A tyrosine stands out among the charged side chains of the helical site on this target, a DUF4168 domain-containing protein from Chlamydiia. The binder is a nanobody. All structures and binding effects described here are computed, not measured.

Target sequence: MSDVGGVGGSQPEYSPEEIRGYKKDYEKGFDLFQRAFHAYNQPKVEEHKKEQLKKVMHEALNIMNETASIALKKDKLADEERLSNDYAAFVQNPTEENQKKVQSDLESLK

Starting binder: QVQLQESGGGLVQPGGSLRLSCAASGTTFRYHLVGWYRQAPGKERELVASISRLGSIEYAESVEGRFTISRDNVKNTLYLQMNSLKPEDTAMYYCRDARTQSWGQGTQVTVSS

In silico complex, binder last:
Amino acid sequence: MSDVGGVGGSQPEYSPEEIRGYKKDYEKGFDLFQRAFHAYNQPKVEEHKKEQLKKVMHEALNIMNETASIALKKDKLADEERLSNDYAAFVQNPTEENQKKVQSDLESLK
Amino acid sequence: QVQLQESGGGLVQPGGSLRLSCAASGTTFRYHLVGWYRQAPGKERELVASISRLGSIEYAESVEGRFTISRDNVKNTLYLQMNSLKPEDTAMYYCRDARTQSWGQGTQVTVSS
Repeated sequence: MSDVGGVGGSQPEYSPEEIRGYKKDYEKGFDLFQRAFHAYNQPKVEEHKKEQLKKVMHEALNIMNETASIALKKDKLADEERLSNDYAAFVQNPTEENQKKVQSDLESLK
Repeated sequence: QVQLQESGGGLVQPGGSLRLSCAASGTTFRYHLVGWYRQAPGKERELVASISRLGSIEYAESVEGRFTISRDNVKNTLYLQMNSLKPEDTAMYYCRDARTQSWGQGTQVTVSS
């Protein structure tokens, strides 16, 4: 990481306020992903819209992944990794089984 | 190389206003949790206001309602609008980028008759 111009930083790297900010961003990312996933899986969604929703889900998951180590308890990090893997599988092959796996992962992270 | 440069501090009478700016180079504020901290002589550095990547804002209780944090992603600049300034707001104000663990050099705000 880059160095500092002033003094103030010590262990731990983040203030309590910063940790709260990362937790809020994780929660917003989770909500965004969940809403986009629901919309993606509605009947008769145009392919054009599905592609837009995939971009939304990718961005939301990226935010969640970037903040998870700060936002989540250690025992939840495996659940977060599983969501990421199951989402990748769902995007490659959007079967009902793969959809249910993603939904189950989302429920476990609530 | 990350560099954060604060400006806009100065001497102001109680009840007055100031607007602080922090220009960033070598990084982009758009995707980062960034904020303003202050330190008065003999005191610990404390949060004034922060804004997250997704726009979540937190204020210190002592400044809520009087100060407004904002970010201009085009100019890559963080702002702090300070209204209804009090002598207790006198401090060195620092820009912080939590993602890069970076601090600016600070800008002095002095509120005095």

Numbering runs sequentially along each chain, without an antibody scheme. That tyrosine, the target's Tyr22, lies near the acidic Glu17, Glu18 and Asp25 and the basic Arg20, Lys24 and Lys28. A loop containing Glu13 and Tyr14 and a helical stretch around Ile63 and Glu66 complete the site. Each candidate edits the baseline, the best design so far, usually in its binding loops, CDR1 to CDR3.

## Candidate 1

In the binder's CDR2, Ser52 hydrogen-bonds to target Asp25. Arg53 bonds to Asp25 through the backbone, rests against Ile63 and forms a salt bridge with Glu66. In CDR3, Gln101 bonds to the backbone of target Glu13. Would Ser52Phe + Arg53Gly + Gln101Leu hold the target more firmly?

Prediction: No, far less firmly.

No reliable pose emerges. All three edits remove polar side chains, which may matter on so charged a surface, but their effects cannot be separated.

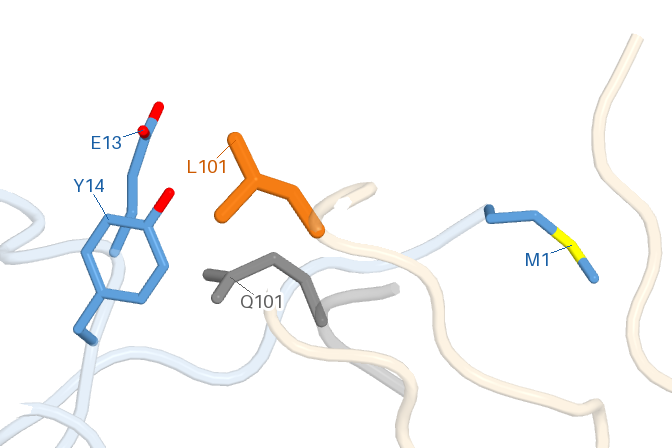
Gln101Leu near target Glu13 and Tyr14, with the old side chain gray, the new one orange and target residues blue. Here and below, any dashes link polar atoms that lie close in one sampled model; a bond that most other predictions lack is treated as absent in the text.

## Candidate 2

Besides Arg53 and Gln101, this candidate changes CDR3's Arg96, which pairs with target Glu18 and bonds to the Glu13 backbone. Is Arg53Tyr + Arg96Tyr + Gln101Tyr a poorer binder than the baseline?

Prediction: Yes, much poorer.

The binder's placement is uncertain. Tyrosine can donate a hydrogen bond but lacks the positive charge that complements the target's glutamates.

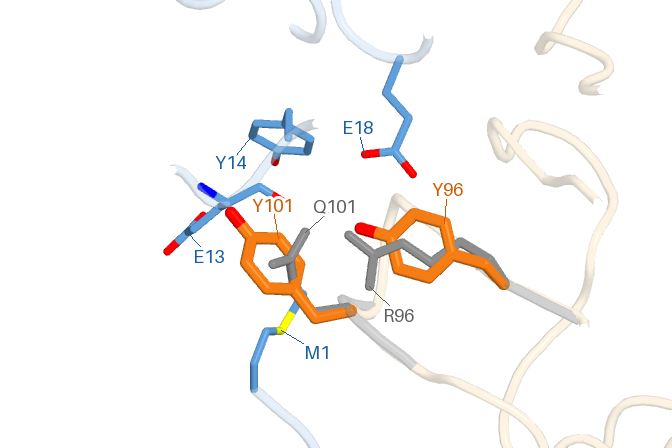
Gln101Tyr and Arg96Tyr, laid onto the baseline pose, near target Glu13, Tyr14 and Glu18.

## Candidate 3

Here only Arg53 changes, the binder residue touching target Asp25, Ile63 and Glu66. What is the expected effect of Arg53Phe on binding?

Prediction: It diminishes binding.

The model gives no dependable arrangement. In the starting design, a ring apparently does not make up for losing the salt bridge to Glu66.

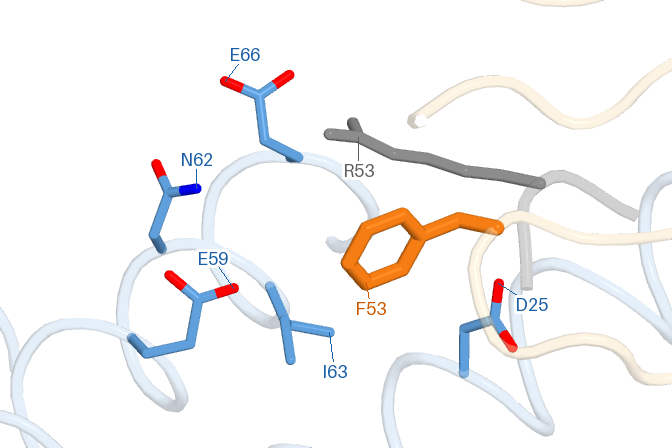
Arg53Phe near target Asp25, Ile63 and Glu66.

## Candidate 4

Arg53Lys keeps a positive charge where the binder meets target Glu66. Would it give a firmer hold?

Prediction: No, a far weaker one.

With no trustworthy pose, contacts cannot explain the loss. Lysine is shorter than arginine and lacks its flat, hydrogen-bonding tip, so charge alone seems insufficient here.

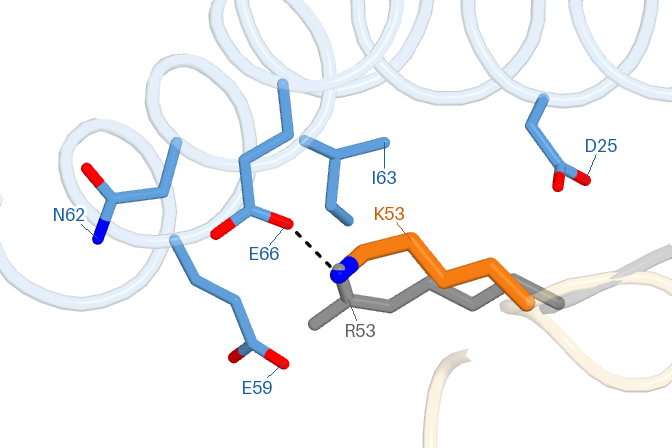
Arg53Lys near target Asp25, Ile63 and Glu66.

## Candidate 5

The same swap now falls on Arg96, the binder's link to target Glu18 and the Glu13 backbone. Is Arg96Lys a poorer binder than the baseline?

Prediction: Yes, by a wide margin.

The complex is unresolved. With the starting loops around it, position 96 may depend on arginine's reach to both partners.

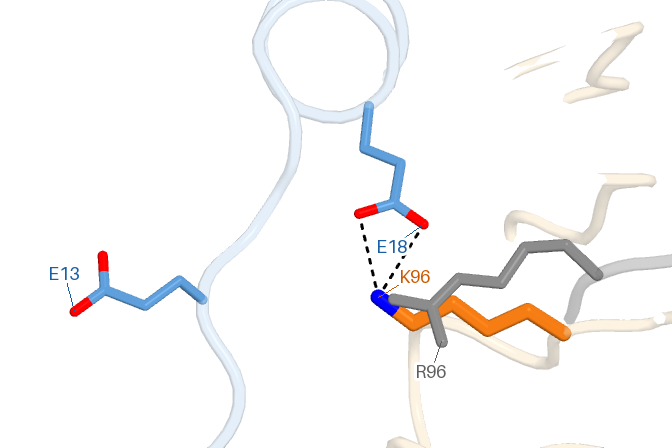
Arg96Lys beside target Glu13 and Glu18.

## Candidate 6

In CDR2, Arg53 reaches target Glu66, Ser56 touches Lys24 and bonds to Lys28, and Ile57 has no lasting partner. How should Arg53Leu + Ser56Thr + Ile57Val affect binding?

Prediction: It weakens binding.

No convincing pose appears. Leucine cannot form the salt bridge, and threonine adds a branch near the target's lysines; either might contribute.

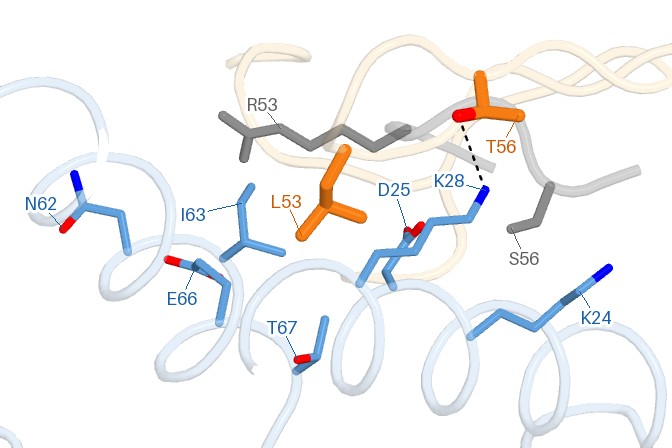
Arg53Leu and Ser56Thr near target Lys24, Lys28, Ile63 and Glu66.

## Candidate 7

Binder Ser56 bonds to target Lys28, while Glu58 lies against Glu17 and pairs with Arg20. CDR3's Ser102 makes no steady contact. Would Ser56Gln + Glu58Asp + Ser102Trp grip more tightly?

Prediction: No, much less tightly.

The geometry is too uncertain to assign a cause. Aspartate keeps the charge but may fall short of Arg20, and the other edits add bulk.

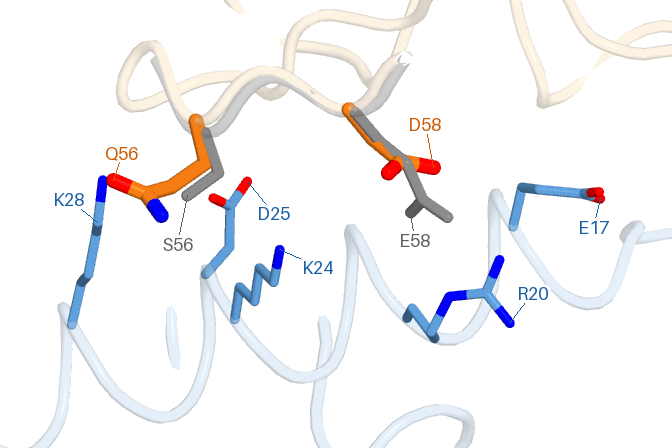
Ser56Gln and Glu58Asp, laid onto the baseline pose, near target Glu17, Arg20, Lys24 and Lys28.

## Candidate 8

In CDR1, Tyr31 has no steady partner, and Leu33 sits against target Glu18, Gly21 and Tyr22. CDR2's Arg53 still pairs with Glu66. Is Tyr31Phe + Leu33His + Arg53Phe a poorer binder than the baseline?

Prediction: No, a far better one, and it becomes the baseline.

His33 keeps contact with Glu18 and Tyr22 and adds a hydrogen bond to Glu17. Phe53 retains the backbone bond to Asp25 and nestles among Tyr22, Ile63, Glu66 and Thr67. Phe31 has no steady contact. Elsewhere, binder Gln101 gains contact with target Pro12 and Tyr14, and framework Tyr37 loses its bond to Glu18.

Histidine plausibly suits this spot because its ring can both pack and hydrogen-bond. Since Arg53Phe alone was unfavorable, the predicted gain needs one or both CDR1 edits.

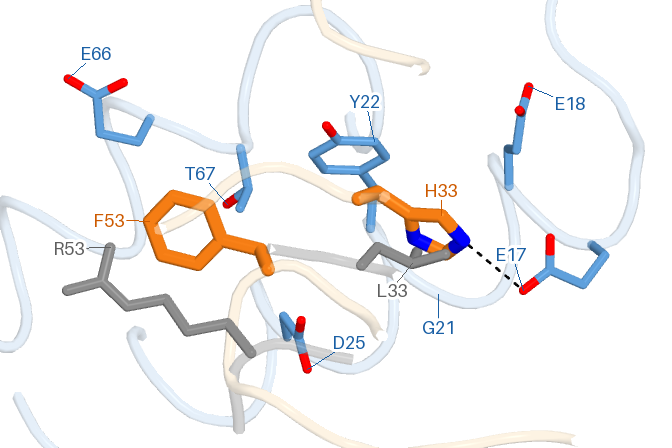
Arg53Phe and Leu33His among target Glu17, Glu18, Tyr22, Asp25 and Glu66.

## Candidate 9

Binder Ser52 bonds to target Asp25, and Ser56 to Lys28. Between them, Leu54 touches Asp25, Lys28 and Ile63. What should Ser52Lys + Leu54Val + Ser56Val do to binding?

Prediction: It diminishes binding greatly.

No pose is reliable. Lysine could in principle pair with Asp25 but may be too long for the space, while the valines sacrifice leucine's reach and serine's hydroxyl.

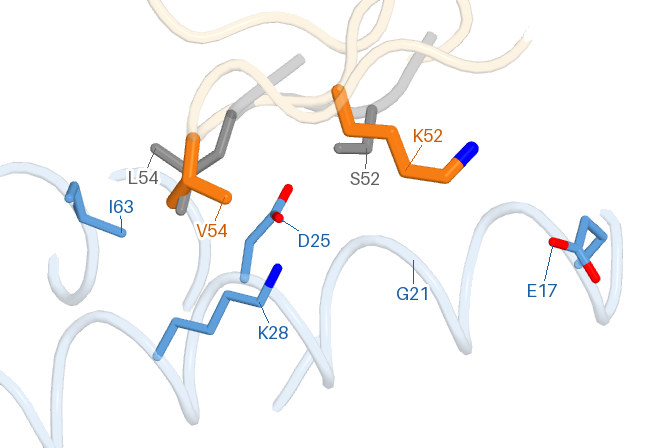
Leu54Val and Ser52Lys near target Gly21, Asp25, Lys28 and Ile63.

## Candidate 10

CDR2's Ser50 and Ser56 bond to target Glu17 and Lys28 respectively, and CDR3's Arg99 bonds to the Glu66 backbone. Would Ser50Gly + Ser56Asp + Arg99Phe hold on more firmly?

Prediction: No, far less firmly.

Gly50 only grazes Glu17, and Phe99 scarcely reaches Tyr22 and Glu66. Asp56 trades the Lys28 bond for a salt bridge with Lys24. That new pairing apparently cannot offset the combined losses.

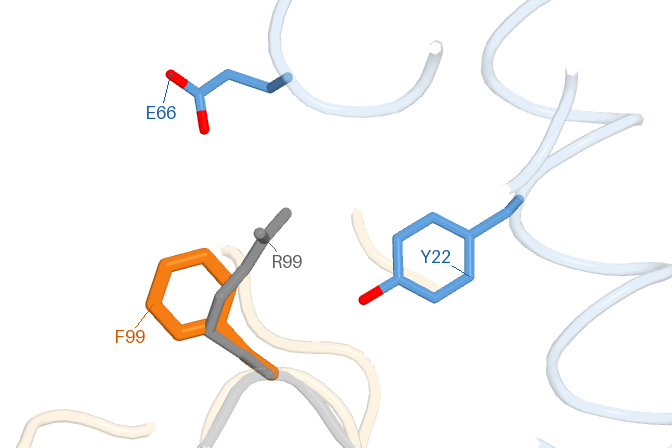
Arg99Phe near target Tyr22 and Glu66, with the old binder laid onto the new pose.

## Candidate 11

Binder Glu58 pairs with target Arg20, though it lies near the like-charged Glu17. Arg96 pairs with Glu18, and Arg99 bonds to the Glu66 backbone. Is Glu58Leu + Arg96Pro + Arg99Lys poorer than the baseline?

Prediction: Yes, much poorer.

The binder finds no clear placement. Leucine and proline cannot maintain the salt bridges, and proline may also distort CDR3.

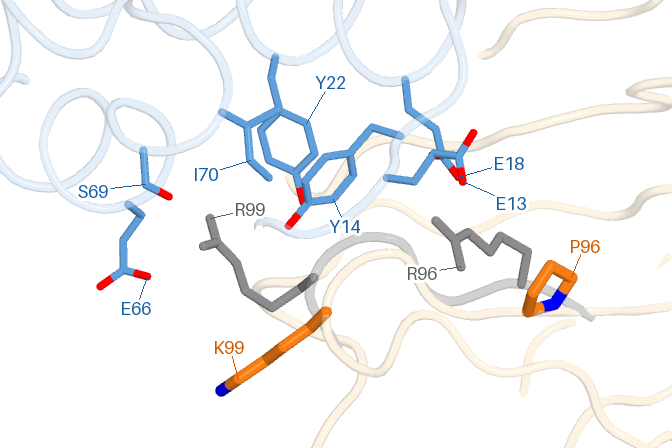
Arg99Lys and Arg96Pro, laid onto the baseline pose, near target Glu13, Glu18, Tyr22 and Glu66.

## Candidate 12

Binder Ser52, Leu54 and Ser56 together engage target Asp25, Lys28 and Ile63. What effect is expected from Ser52Pro + Leu54Val + Ser56Gly?

Prediction: A large loss of binding.

The docking is again uncertain. Both hydroxyls disappear, and proline and glycine could change the shape of CDR2.

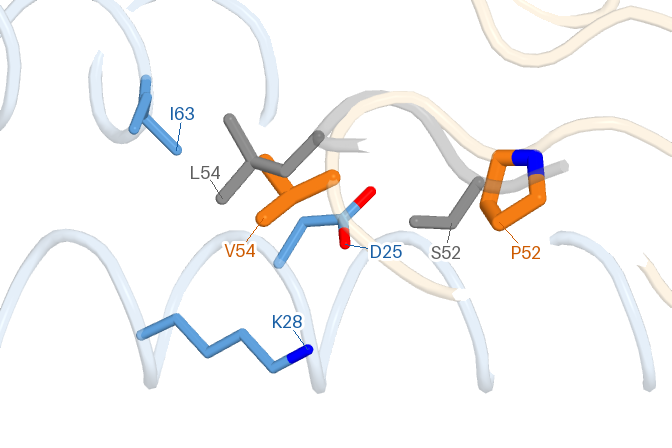
Leu54Val and Ser52Pro near target Asp25, Lys28 and Ile63.

## Candidate 13

Ser52Thr adds a methyl group to a binder side chain that bonds to target Asp25. Would the hold be firmer?

Prediction: Yes, firmer, and this becomes the baseline.

Thr52 keeps the bond and packs against Gly21 and Asp25. Glycine has no side chain, which probably leaves room for the methyl. Other contacts shift too: binder Arg30 pairs with target Glu59, and Phe31 meets Ile63 and Glu66, while Phe53 leaves Glu66 and Thr67. The benefit may therefore be partly indirect.

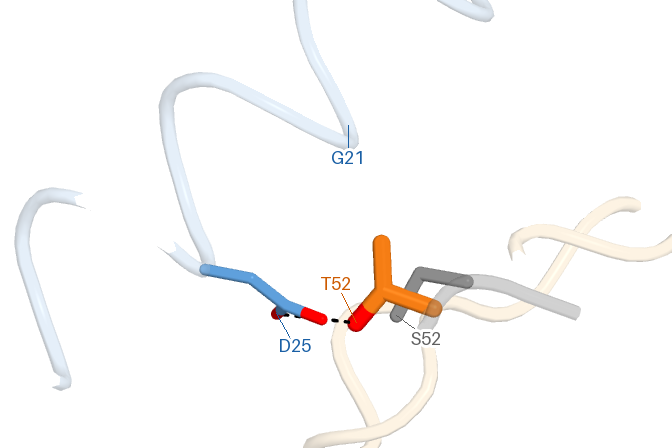
Ser52Thr beside target Gly21 and Asp25.

## Candidate 14

Binder Phe31 now rests on target Asn62, Ile63 and Glu66. Glu58 pairs with Arg20, and Arg99 with Glu66. Is Phe31Leu + Glu58Lys + Arg99Lys a poorer binder than the baseline?

Prediction: Yes, far poorer.

Leu31 has no steady contact, and Lys58 touches Glu17 but puts a positive charge near Arg20. Lys99 keeps a bond to the Glu66 backbone without the salt bridge. Binder Arg30 also loses target Glu59. Lost packing and charge repulsion are both plausible causes.

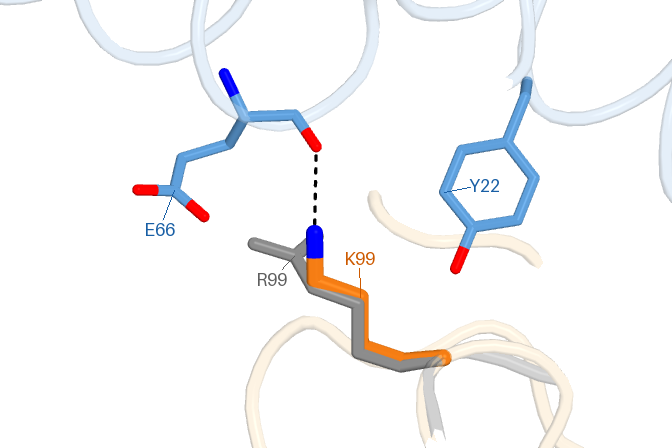
Arg99Lys near target Tyr22 and Glu66, with the old binder laid onto the new pose.

## Candidate 15

Binder Phe53 makes a backbone bond to target Asp25. In CDR3, Ala98 fits against Tyr14 and Glu18, while Gln101 touches Pro12 and bonds to the Glu13 backbone. How should Phe53Thr + Ala98Leu + Gln101Val affect binding?

Prediction: It weakens binding sharply.

No dependable pose results. Leucine may crowd a space that fits alanine, and valine's side chain cannot hydrogen-bond, but neither edit is tested alone.

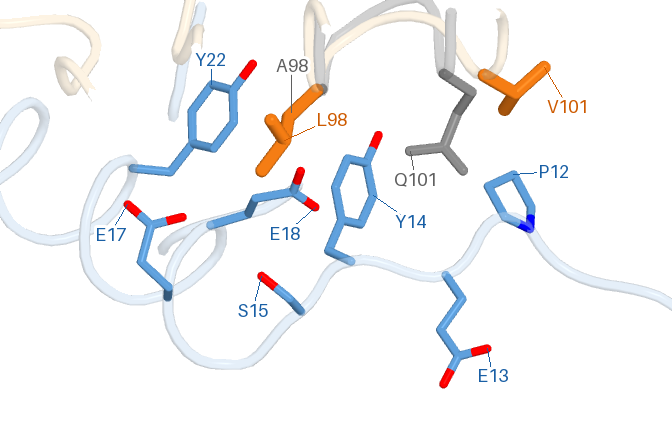
Ala98Leu and Gln101Val, laid onto the baseline pose, near target Pro12, Glu13, Tyr14 and Glu18.

## Candidate 16

Binder Thr52 touches target Gly21 and bonds to Asp25. Arg96 pairs with Glu18, and Arg99 engages both the side chain and backbone of Glu66. Would Thr52Ser + Arg96Lys + Arg99Gly hold more firmly?

Prediction: Yes, more firmly, making this the baseline.

Ser52 keeps the Gly21 contact and Asp25 bond, Lys96 keeps the Glu18 salt bridge, and Gly99 merely brushes Tyr22. Target Glu17 now bonds to binder Tyr37 instead of His33 and Ser50.

These contacts do not readily explain the gain, though glycine might let CDR3 settle more easily. Arg96Lys was unfavorable in the starting design, so its effect seems to depend on the surrounding residues.

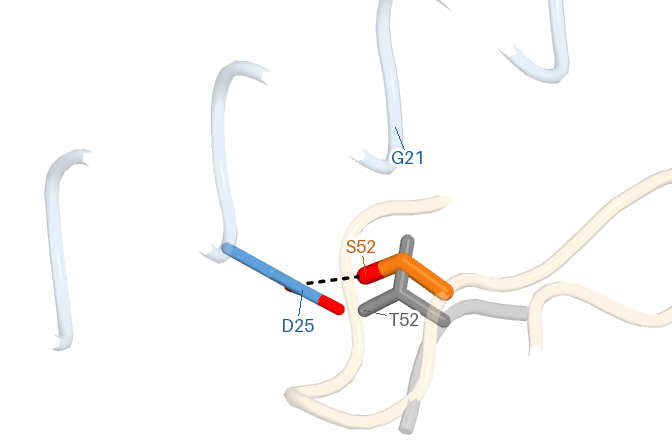
Thr52Ser beside target Gly21 and Asp25.

## Candidate 17

Binder Arg30 pairs with target Glu59, His33 lies against Glu18 and Tyr22, and Leu54 touches Asp25, Lys28 and Ile63. Is Arg30Lys + His33Tyr + Leu54Lys poorer than the baseline?

Prediction: Yes, considerably poorer.

The pose is unresolved. Tyrosine may be too large at position 33, and Lys54 could be repelled by target Lys28.

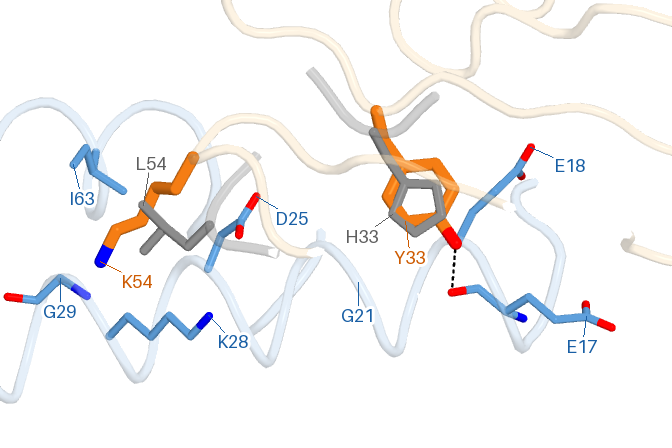
His33Tyr and Leu54Lys near target Glu18, Gly21, Asp25, Lys28 and Ile63.

## What the predictions favor

Candidate 16 is the best overall, with a confidently modelled interface and far stronger predicted binding than the start. It carries Tyr31Phe + Leu33His + Arg53Phe + Arg96Lys + Arg99Gly.

Final binder: QVQLQESGGGLVQPGGSLRLSCAASGTTFRFHHVGWYRQAPGKERELVASISFLGSIEYAESVEGRFTISRDNVKNTLYLQMNSLKPEDTAMYYCKDAGTQSWGQGTQVTVSS

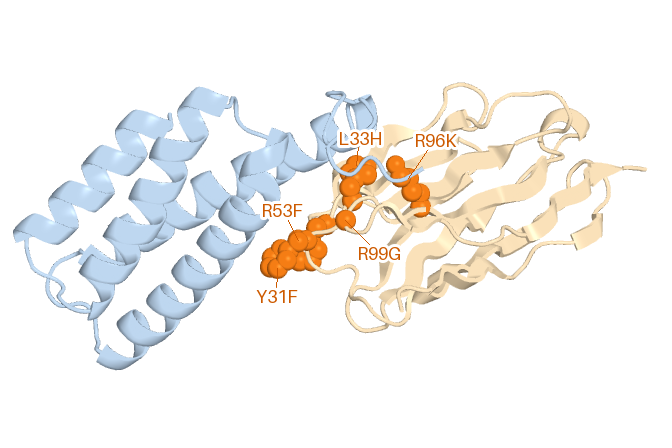
The final complex, with the target pale blue, the binder pale orange and side chains that differ from the start as orange spheres.

In CDR1, the predictions favor phenylalanine at 31 against target Asn62, Ile63 and Glu66, and histidine at 33 against Glu18 and Tyr22. Phenylalanine at 53 is favored only in their company. CDR2 does best with a small hydroxyl side chain at 52 for target Asp25, leucine at 54 for Ile63 and serine at 56 for Lys28.

The favored designs match charges: binder Arg30 with target Glu59, Glu58 with Arg20, and a basic residue at 96 with Glu18. Binder Ala98 and Gln101 meet the target's loop, and framework Tyr37 and Leu47 meet Glu17. Position 99 needs no salt bridge.

The predictions argue against bulk at 52 or 98, positive charge at 54 or 58, and proline at 52 or 96, although these warnings all come from combined edits. Even a conservative swap is best judged together with its neighbors.